Side-chain replacements in an antibody Fv against a bacterial acylphosphatase

The target, acylphosphatase: MAVKSYKAVIKGIVQGVNFRNFTKLEADRIGIKGYVRNTADGHVEAFLEGEEDLIREIVSIVHTGPLHSTVNEVKLYEQKNLSNFKDFKVIR

The starting Fv: VH: EVTLKESGPALVKPTQTLTLTCTFSGFSLSTSFVGAGWIRQPPGKALEWLANIGEYRNKVYNPSLKNRLTISKDTSKNQVVLTMTNMDPVDTATYYCARVFRSAFAVWGQGTMVTVSS VL: DIQMTQSPSSLSASVGDRVTITCLASEDVYFFGAWYQQKPGKAPKLLIYAADKLQSGVPSRFSGSGSGTDYTLTISSLQPEDFATYYCQQNNYYPRTFGGGTKVEIK

Computed backbone of the complex, before any changes:
Amino acid sequence: MAVKSYKAVIKGIVQGVNFRNFTKLEADRIGIKGYVRNTADGHVEAFLEGEEDLIREIVSIVHTGPLHSTVNEVKLYEQKNLSNFKDFKVIR
Amino acid sequence: EVTLKESGPALVKPTQTLTLTCTFSGFSLSTSFVGAGWIRQPPGKALEWLANIGEYRNKVYNPSLKNRLTISKDTSKNQVVLTMTNMDPVDTATYYCARVFRSAFAVWGQGTMVTVSS
Amino acid sequence: DIQMTQSPSSLSASVGDRVTITCLASEDVYFFGAWYQQKPGKAPKLLIYAADKLQSGVPSRFSGSGSGTDYTLTISSLQPEDFATYYCQQNNYYPRTFGGGTKVEIK
Repeated sequence: MAVKSYKAVIKGIVQGVNFRNFTKLEADRIGIKGYVRNTADGHVEAFLEGEEDLIREIVSIVHTGPLHSTVNEVKLYEQKNLSNFKDFKVIR
Repeated sequence: EVTLKESGPALVKPTQTLTLTCTFSGFSLSTSFVGAGWIRQPPGKALEWLANIGEYRNKVYNPSLKNRLTISKDTSKNQVVLTMTNMDPVDTATYYCARVFRSAFAVWGQGTMVTVSS
Repeated sequence: DIQMTQSPSSLSASVGDRVTITCLASEDVYFFGAWYQQKPGKAPKLLIYAADKLQSGVPSRFSGSGSGTDYTLTISSLQPEDFATYYCQQNNYYPRTFGGGTKVEIK
């Protein structure tokens, strides 16, 4: 399976609901590398790097979201080049 | 095996409030969270999504029916409940509940026909 | 709201035919497409989720494909029990939206 890199922009009630930690836990479990952060305009941004089937899995999981979240949409942007992340981090 | 069954009135008068229940069998809501949704289908027409309640009780409603819908989970009765206010003859439809899996509606109830007329 | 434009609205086919139904999303829904089968008087049944994943218990003659905005459901060899109405659905955005349906009739 080919390794791919995606940016996900997650919109809804997604800040202040433990979304970033939820995403890190699931990324670590699945083996996805990258990072997740809150954006100034109230969204969550995640960079997801791994095999495409695993990226589909993590995106489906974050679409459900953690307790108290509501995910209204997820936009995905395939990145032209790999960033070669070594782990998955929460960034402020 | 998880199965779902809708229940509620078959006939409702205009302006009345409709309450539908979706009863889960083969699974306990009191020990687990299950994502669920409500969908309706007017006779001979396409499916229309109404509302979802997530595994963690987050709720989302069709904005075209704004302020008319309420979805809730009653774990003591193993039910998901939909309430729809101010019913009108155009709301005549078969109402389905369904279990959500990977954002799709994986298991459907048999549906309950609701007719709205004087 | 994301419109799902399903075509054709109806088709006639013979047993054994290969049938293809298409659905066009008004915006990119990535891999969040699903297909449902509905027989008269019955609830819909999930066939395909995540664009190309076959639901458990669904015969292998059903397949889904697509990404982005263009989605297809294919029945490789139509069977008598496949005469039904088929609906596509996107589930990346709220509100969840369905296509208008494709009625598959016996020729």

The site spans the target's helical surface at F22, E26 and D53 to T64, a loop from G65 to L67, and a strand region from H68 to L76. Antibody residues are marked heavy or light and numbered sequentially along each chain; unmarked residues are the target's. At the start, light Y30, F31 and F32 lie across helix and strand, light D52 forms a salt bridge with R56, light N92, Y93 and Y94 follow the strand, and heavy Y56 rests on P66.

All structures and binding outcomes here are computed, not measured. Each trial alters the template, meaning the best design so far, and is compared with it.

1. Does the variant with light Y30R and light F32M hold the target more tightly? Seemingly not; its predicted grip loosens greatly. In the template, light Y30 lies against K75 and L76, and light F32 against V59, S60 and H63. The variant cannot be placed reliably, so its contacts are unknown. Flexible chains may cover these surfaces less well than rings, and arginine may be repelled by K75.

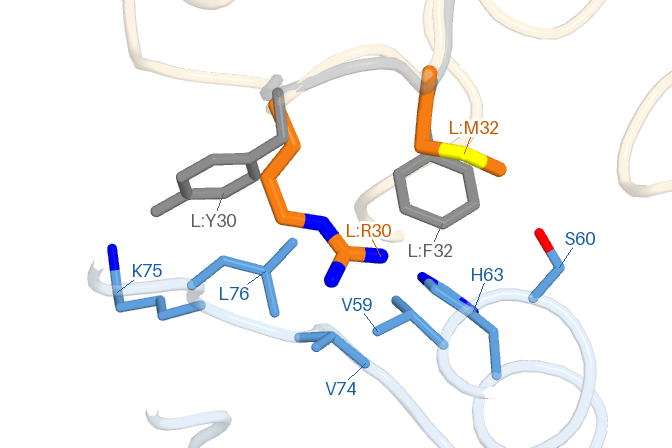
Light Y30R and F32M are overlaid on the template's pose near target V59, H63, K75 and L76, with old side chains gray, new ones orange and target residues blue. The close-ups each come from a single predicted structure, whose polar contacts are dashed; some don't hold up in repeat predictions, and the text doesn't count them.

2. Suppose heavy R102I and light N92H are swapped in. Is that an upgrade for binding? No, a large predicted downgrade. Heavy R102 only grazes E57 and S60, whereas light N92 hydrogen-bonds to H63 and the backbone of V74. Disturbing that network is a plausible cost, but the variant's position is uncertain and either replacement could be responsible.

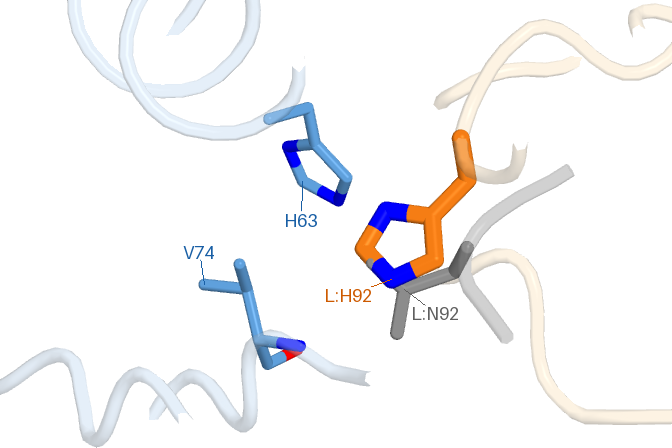
Light N92H is shown with target H63 and V74.

3. Is heavy K59Y with light R96N a gain in affinity? No, modelled affinity falls. Heavy K59 just reaches T70 and light R96 brushes H63, while the variant has no dependable placement. Such faint contacts do not explain the loss.

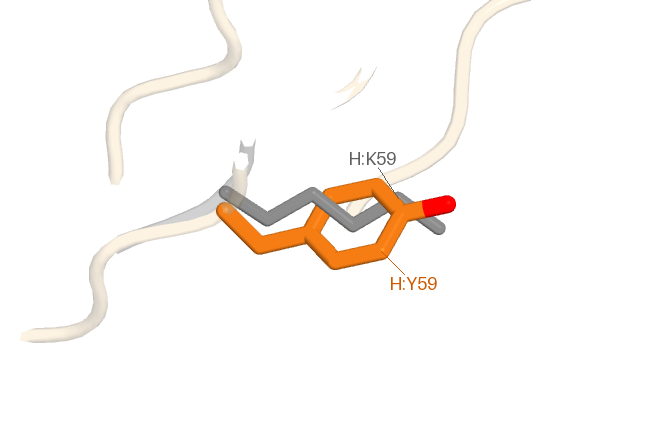
Heavy K59Y is overlaid on the template's pose, with no target residue near enough to draw.

4. Assume heavy F33R and light K53R are introduced. Is binding predicted to drop? No, it is predicted to rise. Heavy F33 has no stable partner, but arginine there forms a salt bridge with E26. Light K53 skims D53, and the longer arginine makes that a salt bridge too. These attractions appear to outweigh the nearby positive charges of R29 and R56, respectively. Both replacements enter the template.

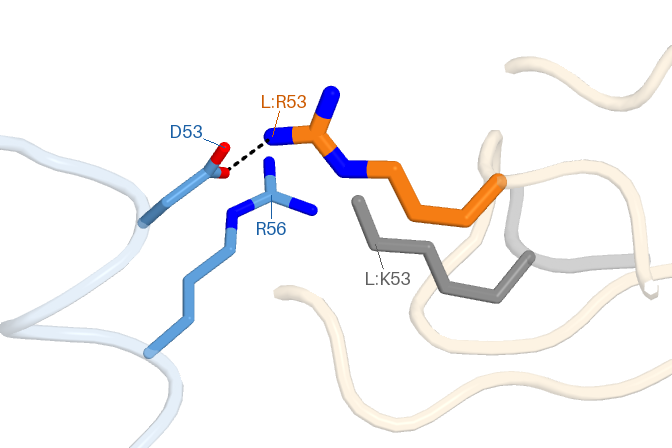
Light K53R is shown with target D53 and R56.

5. Are heavy R33V and heavy R102N deleterious to binding? Yes, they are predicted to be. Heavy R33 gives up its salt bridge with E26, and heavy R102 its packing against E57. Neither shorter side chain keeps a lasting contact, which suggests that reach and positive charge are useful near these glutamates. The template stays.

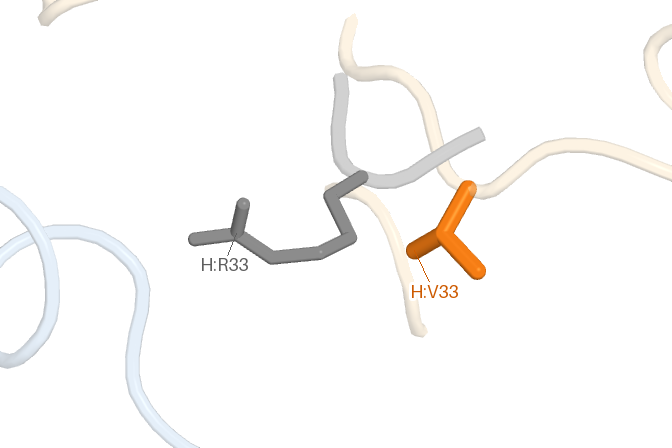
Heavy R33V is shown with the old binder overlaid on the new pose and no target residue near enough to draw.

6. Does the variant with heavy R33N and light F32I hold on more tightly? Seemingly not; its modelled grip is far looser. The replacements remove the charge that pairs with E26 and the ring that covers V59, S60 and H63. No trustworthy arrangement emerges, but branched isoleucine, though hydrophobic, may be a poor substitute for a flat ring.

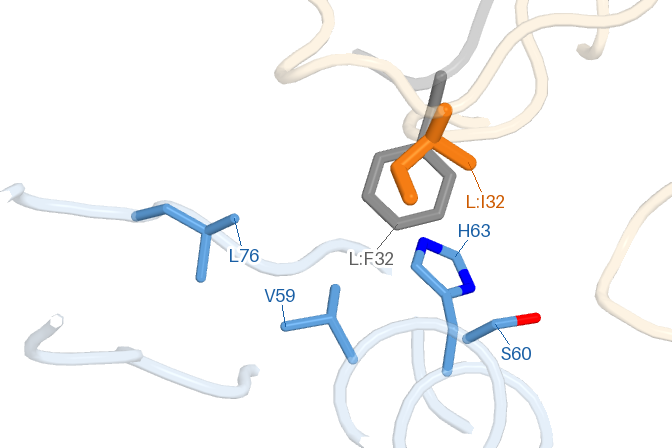
Light F32I is shown with target V59, S60, H63 and L76.

7. Suppose light F31I and light R53M are swapped in. Is that an upgrade? No, a steep computed downgrade. In the template, light F31 sits against R56, V59 and L76, and light R53 pairs with D53. Uncharged methionine cannot keep that salt bridge, and isoleucine offers less surface. With the new contacts unresolved, the loss cannot be divided between them.

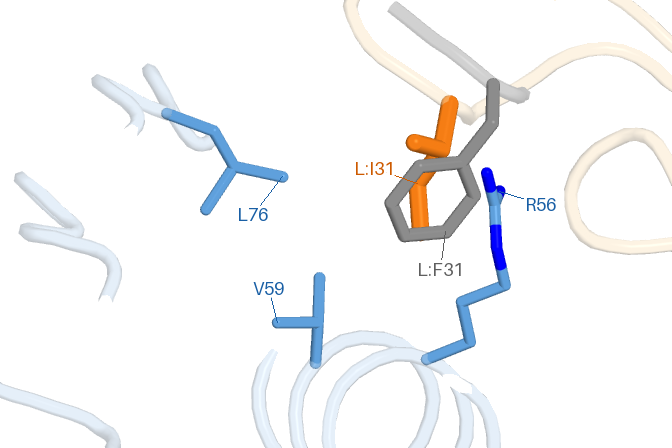
Light F31I is shown with target R56, V59 and L76.

8. Do light Y30K and light Y93D bring a gain in affinity? No, predicted affinity falls sharply. Light Y30 rests on K75 and L76, and light Y93 on E73. Where the variant sits is unclear, but the old arrangement would put lysine near K75 and aspartate near E73, probably trading aromatic packing for repulsion.

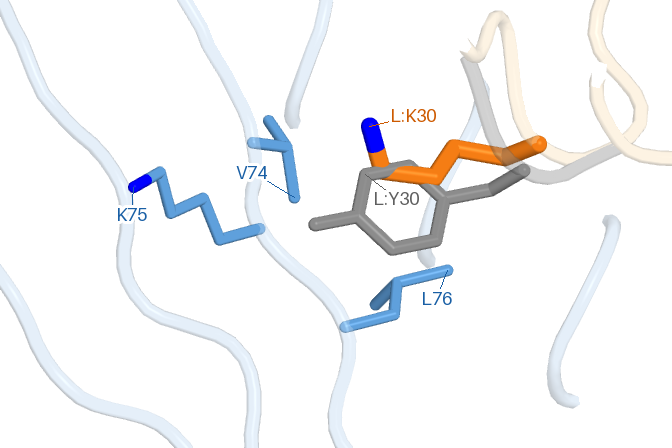
Light Y30K is shown with target V74, K75 and L76.

9. Assume heavy G54F and heavy S103L are introduced. Is binding predicted to drop? No, it is predicted to rise greatly. Heavy G54 scarcely meets T64, and heavy S103 scarcely meets S60 and H63; phenylalanine and leucine settle against those same residues. Light F32 also gains contact with V74 and L76. The larger hydrophobic side chains seem to fill gaps along the helix, though their separate shares are unknown. Both join the template.

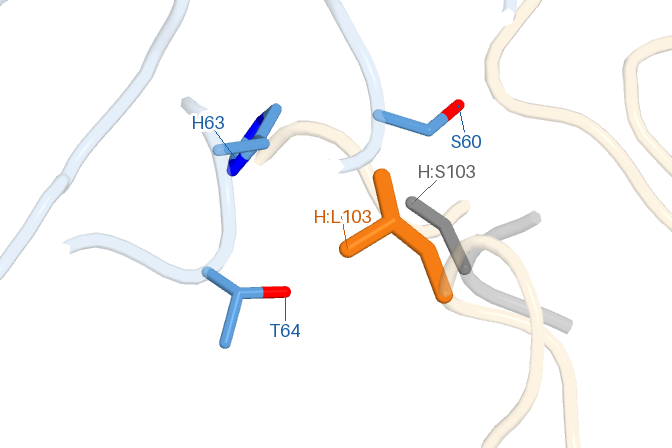
Heavy S103L is shown with target S60, H63 and T64.

10. Are light F32Y and light R53Q deleterious to binding? Yes, severely so in the prediction. Light F32 contacts V59, H63, V74 and L76, but tyrosine keeps only V59, perhaps because its hydroxyl suits this largely nonpolar patch poorly. Light Q53 meanwhile loses the salt bridge to D53 and hardly reaches R56. The template stays.

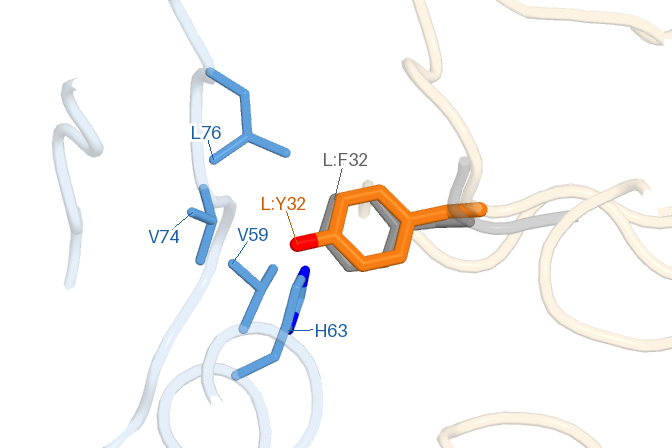
Light F32Y is shown with target V59, H63, V74 and L76.

11. Does the variant with light F32N and light N92H hold on more tightly? Seemingly not; its computed grip is much weaker. Light H92 still hydrogen-bonds to H63 and the V74 backbone and adds packing, although its own backbone bond to H63 goes. Light N32 retains only a glancing touch on H63, and light Y30 leaves K75. Uncovering the hydrophobic patch is a likely contributor.

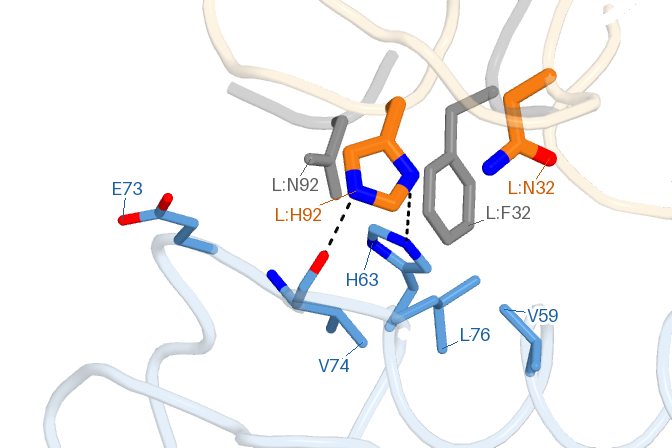
Light F32N and N92H are shown with target V59, H63, E73, V74 and L76.

12. Suppose heavy E55Y and light F31D are swapped in. Is that an upgrade? No, the prediction is more of a wash. Heavy Y55 drops a marginal contact with T64, light D31 loses the ring's packing on R56, V59 and L76, and light A50 loses its backbone hydrogen bond to R56. New contacts may compensate: heavy R102 forms a salt bridge with D53 and leans on R56, while heavy R33 meets R29. Neither replacement is kept.

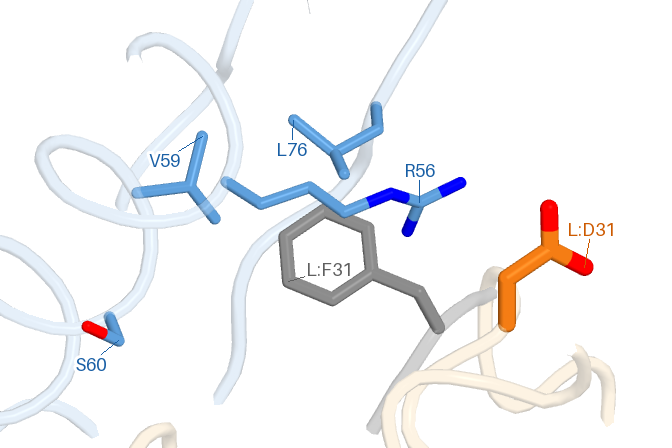
Light F31D is shown with target R56, V59, S60 and L76.

13. Is light R53Y with light Y93R a gain in affinity? No, expected affinity declines. Light Y53 exchanges the D53 salt bridge for a hydrogen bond, while light R93 stays against E73 and adds a salt bridge to it. Elsewhere, heavy R33 displaces heavy Y56 as the contact for F22 and heavy E55 reaches L67, but heavy L103 leaves S60 and light F32 leaves V74. The gains apparently fail to cover the losses.

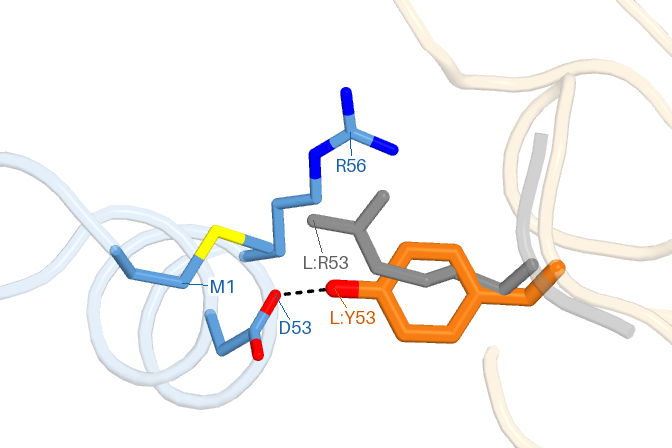
Light R53Y is shown with target M1, D53 and R56.

14. Assume heavy R57D and light Y94I are introduced. Is binding predicted to drop? No, it is predicted to rise. Light Y94 only skims V71 and N72 in this template, whereas isoleucine packs against N72 with a backbone-to-backbone hydrogen bond. Heavy D57 grazes L67, where arginine has no settled contact. Some packing on R56, S60 and V74 is lost. Isoleucine's preference for extended backbones may help, though its effect is not isolated. Both replacements enter the template.

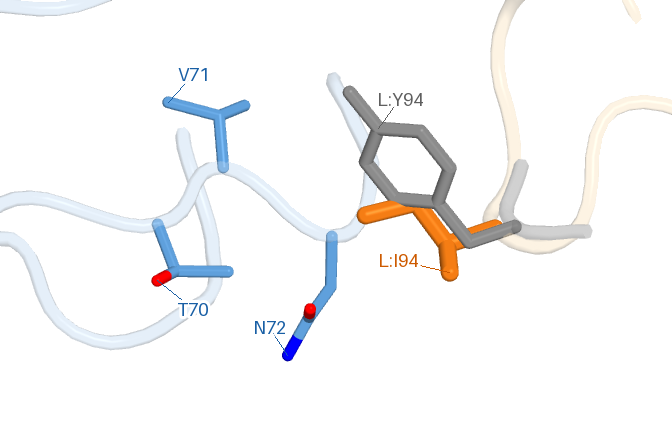
Light Y94I is shown with target T70, V71 and N72.

15. Are heavy R102D and light F31I deleterious to binding? Yes, strongly so as modelled. Heavy D102 trades packing on E57 for a hydrogen bond to S60, and light I31 keeps R56 but loses V59 and L76. Light Y30 shifts from K75 to Y6 and V59, and light A50 no longer bonds to R56. Negative charge near E57 and the rearranged packing could both hurt. The template stays.

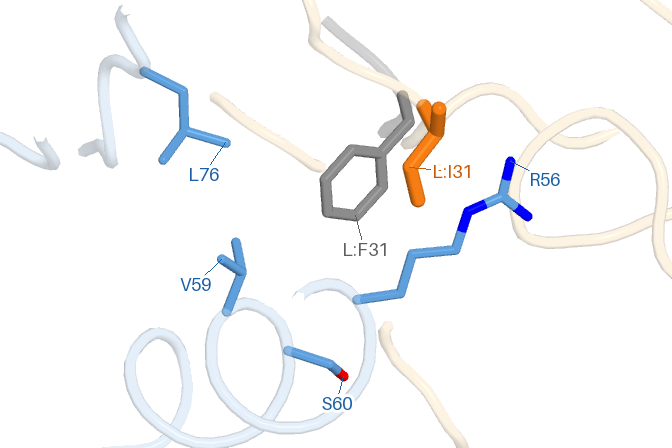
Light F31I is shown with target R56, V59, S60 and L76.

16. Does the variant with heavy F54L and light G33L hold on more tightly? Seemingly not; its predicted grip stays similar. Heavy L54 rests on T64 as phenylalanine does, and heavy E55 joins it there. Light position 33 has no consistent target contact in either form. Leucine seems adequate beside T64, but the template is unchanged.

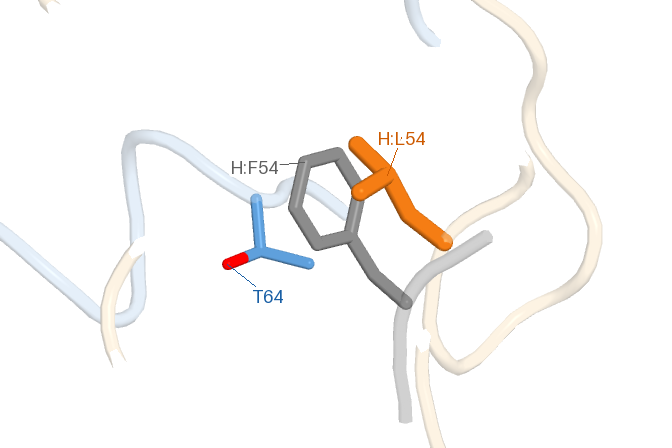
Heavy F54L is shown with target T64.

17. Suppose light Y30W and light F31D are swapped in. Is that an upgrade? No, a major predicted downgrade. Light W30 keeps L76 but exchanges K75 for Y6. Light D31 forms a salt bridge with R56 in place of packing on R56, V59 and L76. Since light F31D is tolerated in trial 12, the trouble may be the bulky tryptophan, or changing both neighbouring rings at once.

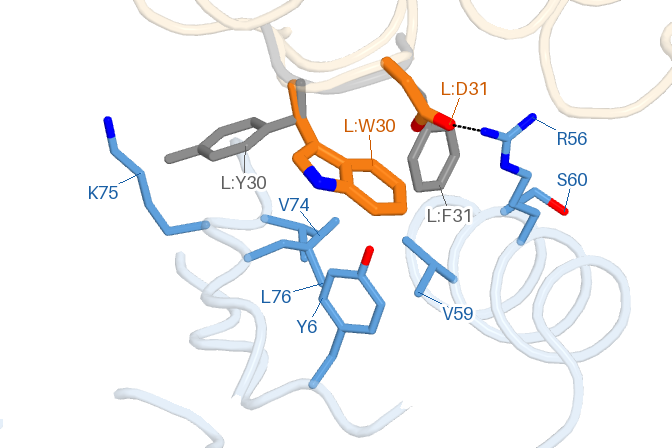
Light Y30W and F31D are shown with target Y6, R56, V59, K75 and L76.

18. Do heavy F54L and heavy N58M bring a gain in affinity? No, computed affinity drops a long way. Heavy L54 still contacts T64. Heavy M58 spreads over T64, P66 and L67, but lacks asparagine's hydrogen bond to the T64 backbone. Because heavy F54L is tolerated in trial 16, losing that bond is the likelier cause, although heavy N58M is not tested alone.

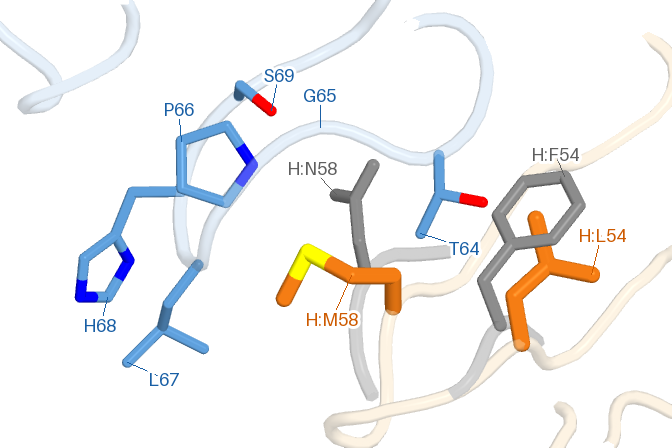
Heavy F54L and N58M are shown with target T64 through S69.

The best design is the template from trial 14, predicted to bind far better than the start. It carries heavy F33R, G54F, R57D and S103L, with light K53R and Y94I.

Its sequence: VH: EVTLKESGPALVKPTQTLTLTCTFSGFSLSTSRVGAGWIRQPPGKALEWLANIFEYDNKVYNPSLKNRLTISKDTSKNQVVLTMTNMDPVDTATYYCARVFRLAFAVWGQGTMVTVSS VL: DIQMTQSPSSLSASVGDRVTITCLASEDVYFFGAWYQQKPGKAPKLLIYAADRLQSGVPSRFSGSGSGTDYTLTISSLQPEDFATYYCQQNNYIPRTFGGGTKVEIK

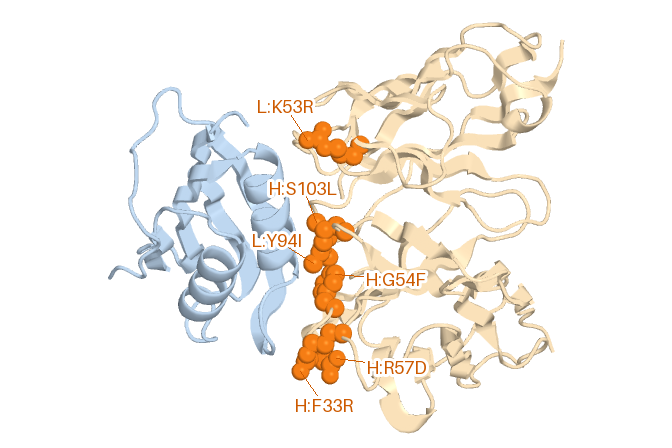
The final complex is shown with the target pale blue, the binder pale orange and side chains that differ from the start as orange spheres.

What does this target want from a binder? Replacements come in pairs, so preferences at single positions are inferences. The predictions favor aromatic cover over V59, H63, K75 and L76, with phenylalanine at light 32 and tyrosine at light 30. Light F31 extends that cover, although one variant does without it. They also favor substantial hydrophobic side chains by H63 and T64: leucine at heavy 103, and phenylalanine or leucine at heavy 54.

Around this core, the predictions favor asparagines at light 92 and heavy 58 that hydrogen-bond to the target's backbone, and isoleucine at light 94 alongside N72. Light Y93 lies against E73 and heavy Y56 against F22. Charges are best matched, with light D52 to R56, light R53 to D53 and heavy R102 near E57. Arginine also appears suitable at heavy 33, though its salt bridge to E26 is not among the final contacts.

The predictions argue against smaller or more polar side chains at light 32, histidine at light 92, removing the charge at light 53, and placing like charges beside E57, E73 or K75. An added salt bridge or broader packing does not ensure better predicted binding when existing contacts are given up for it.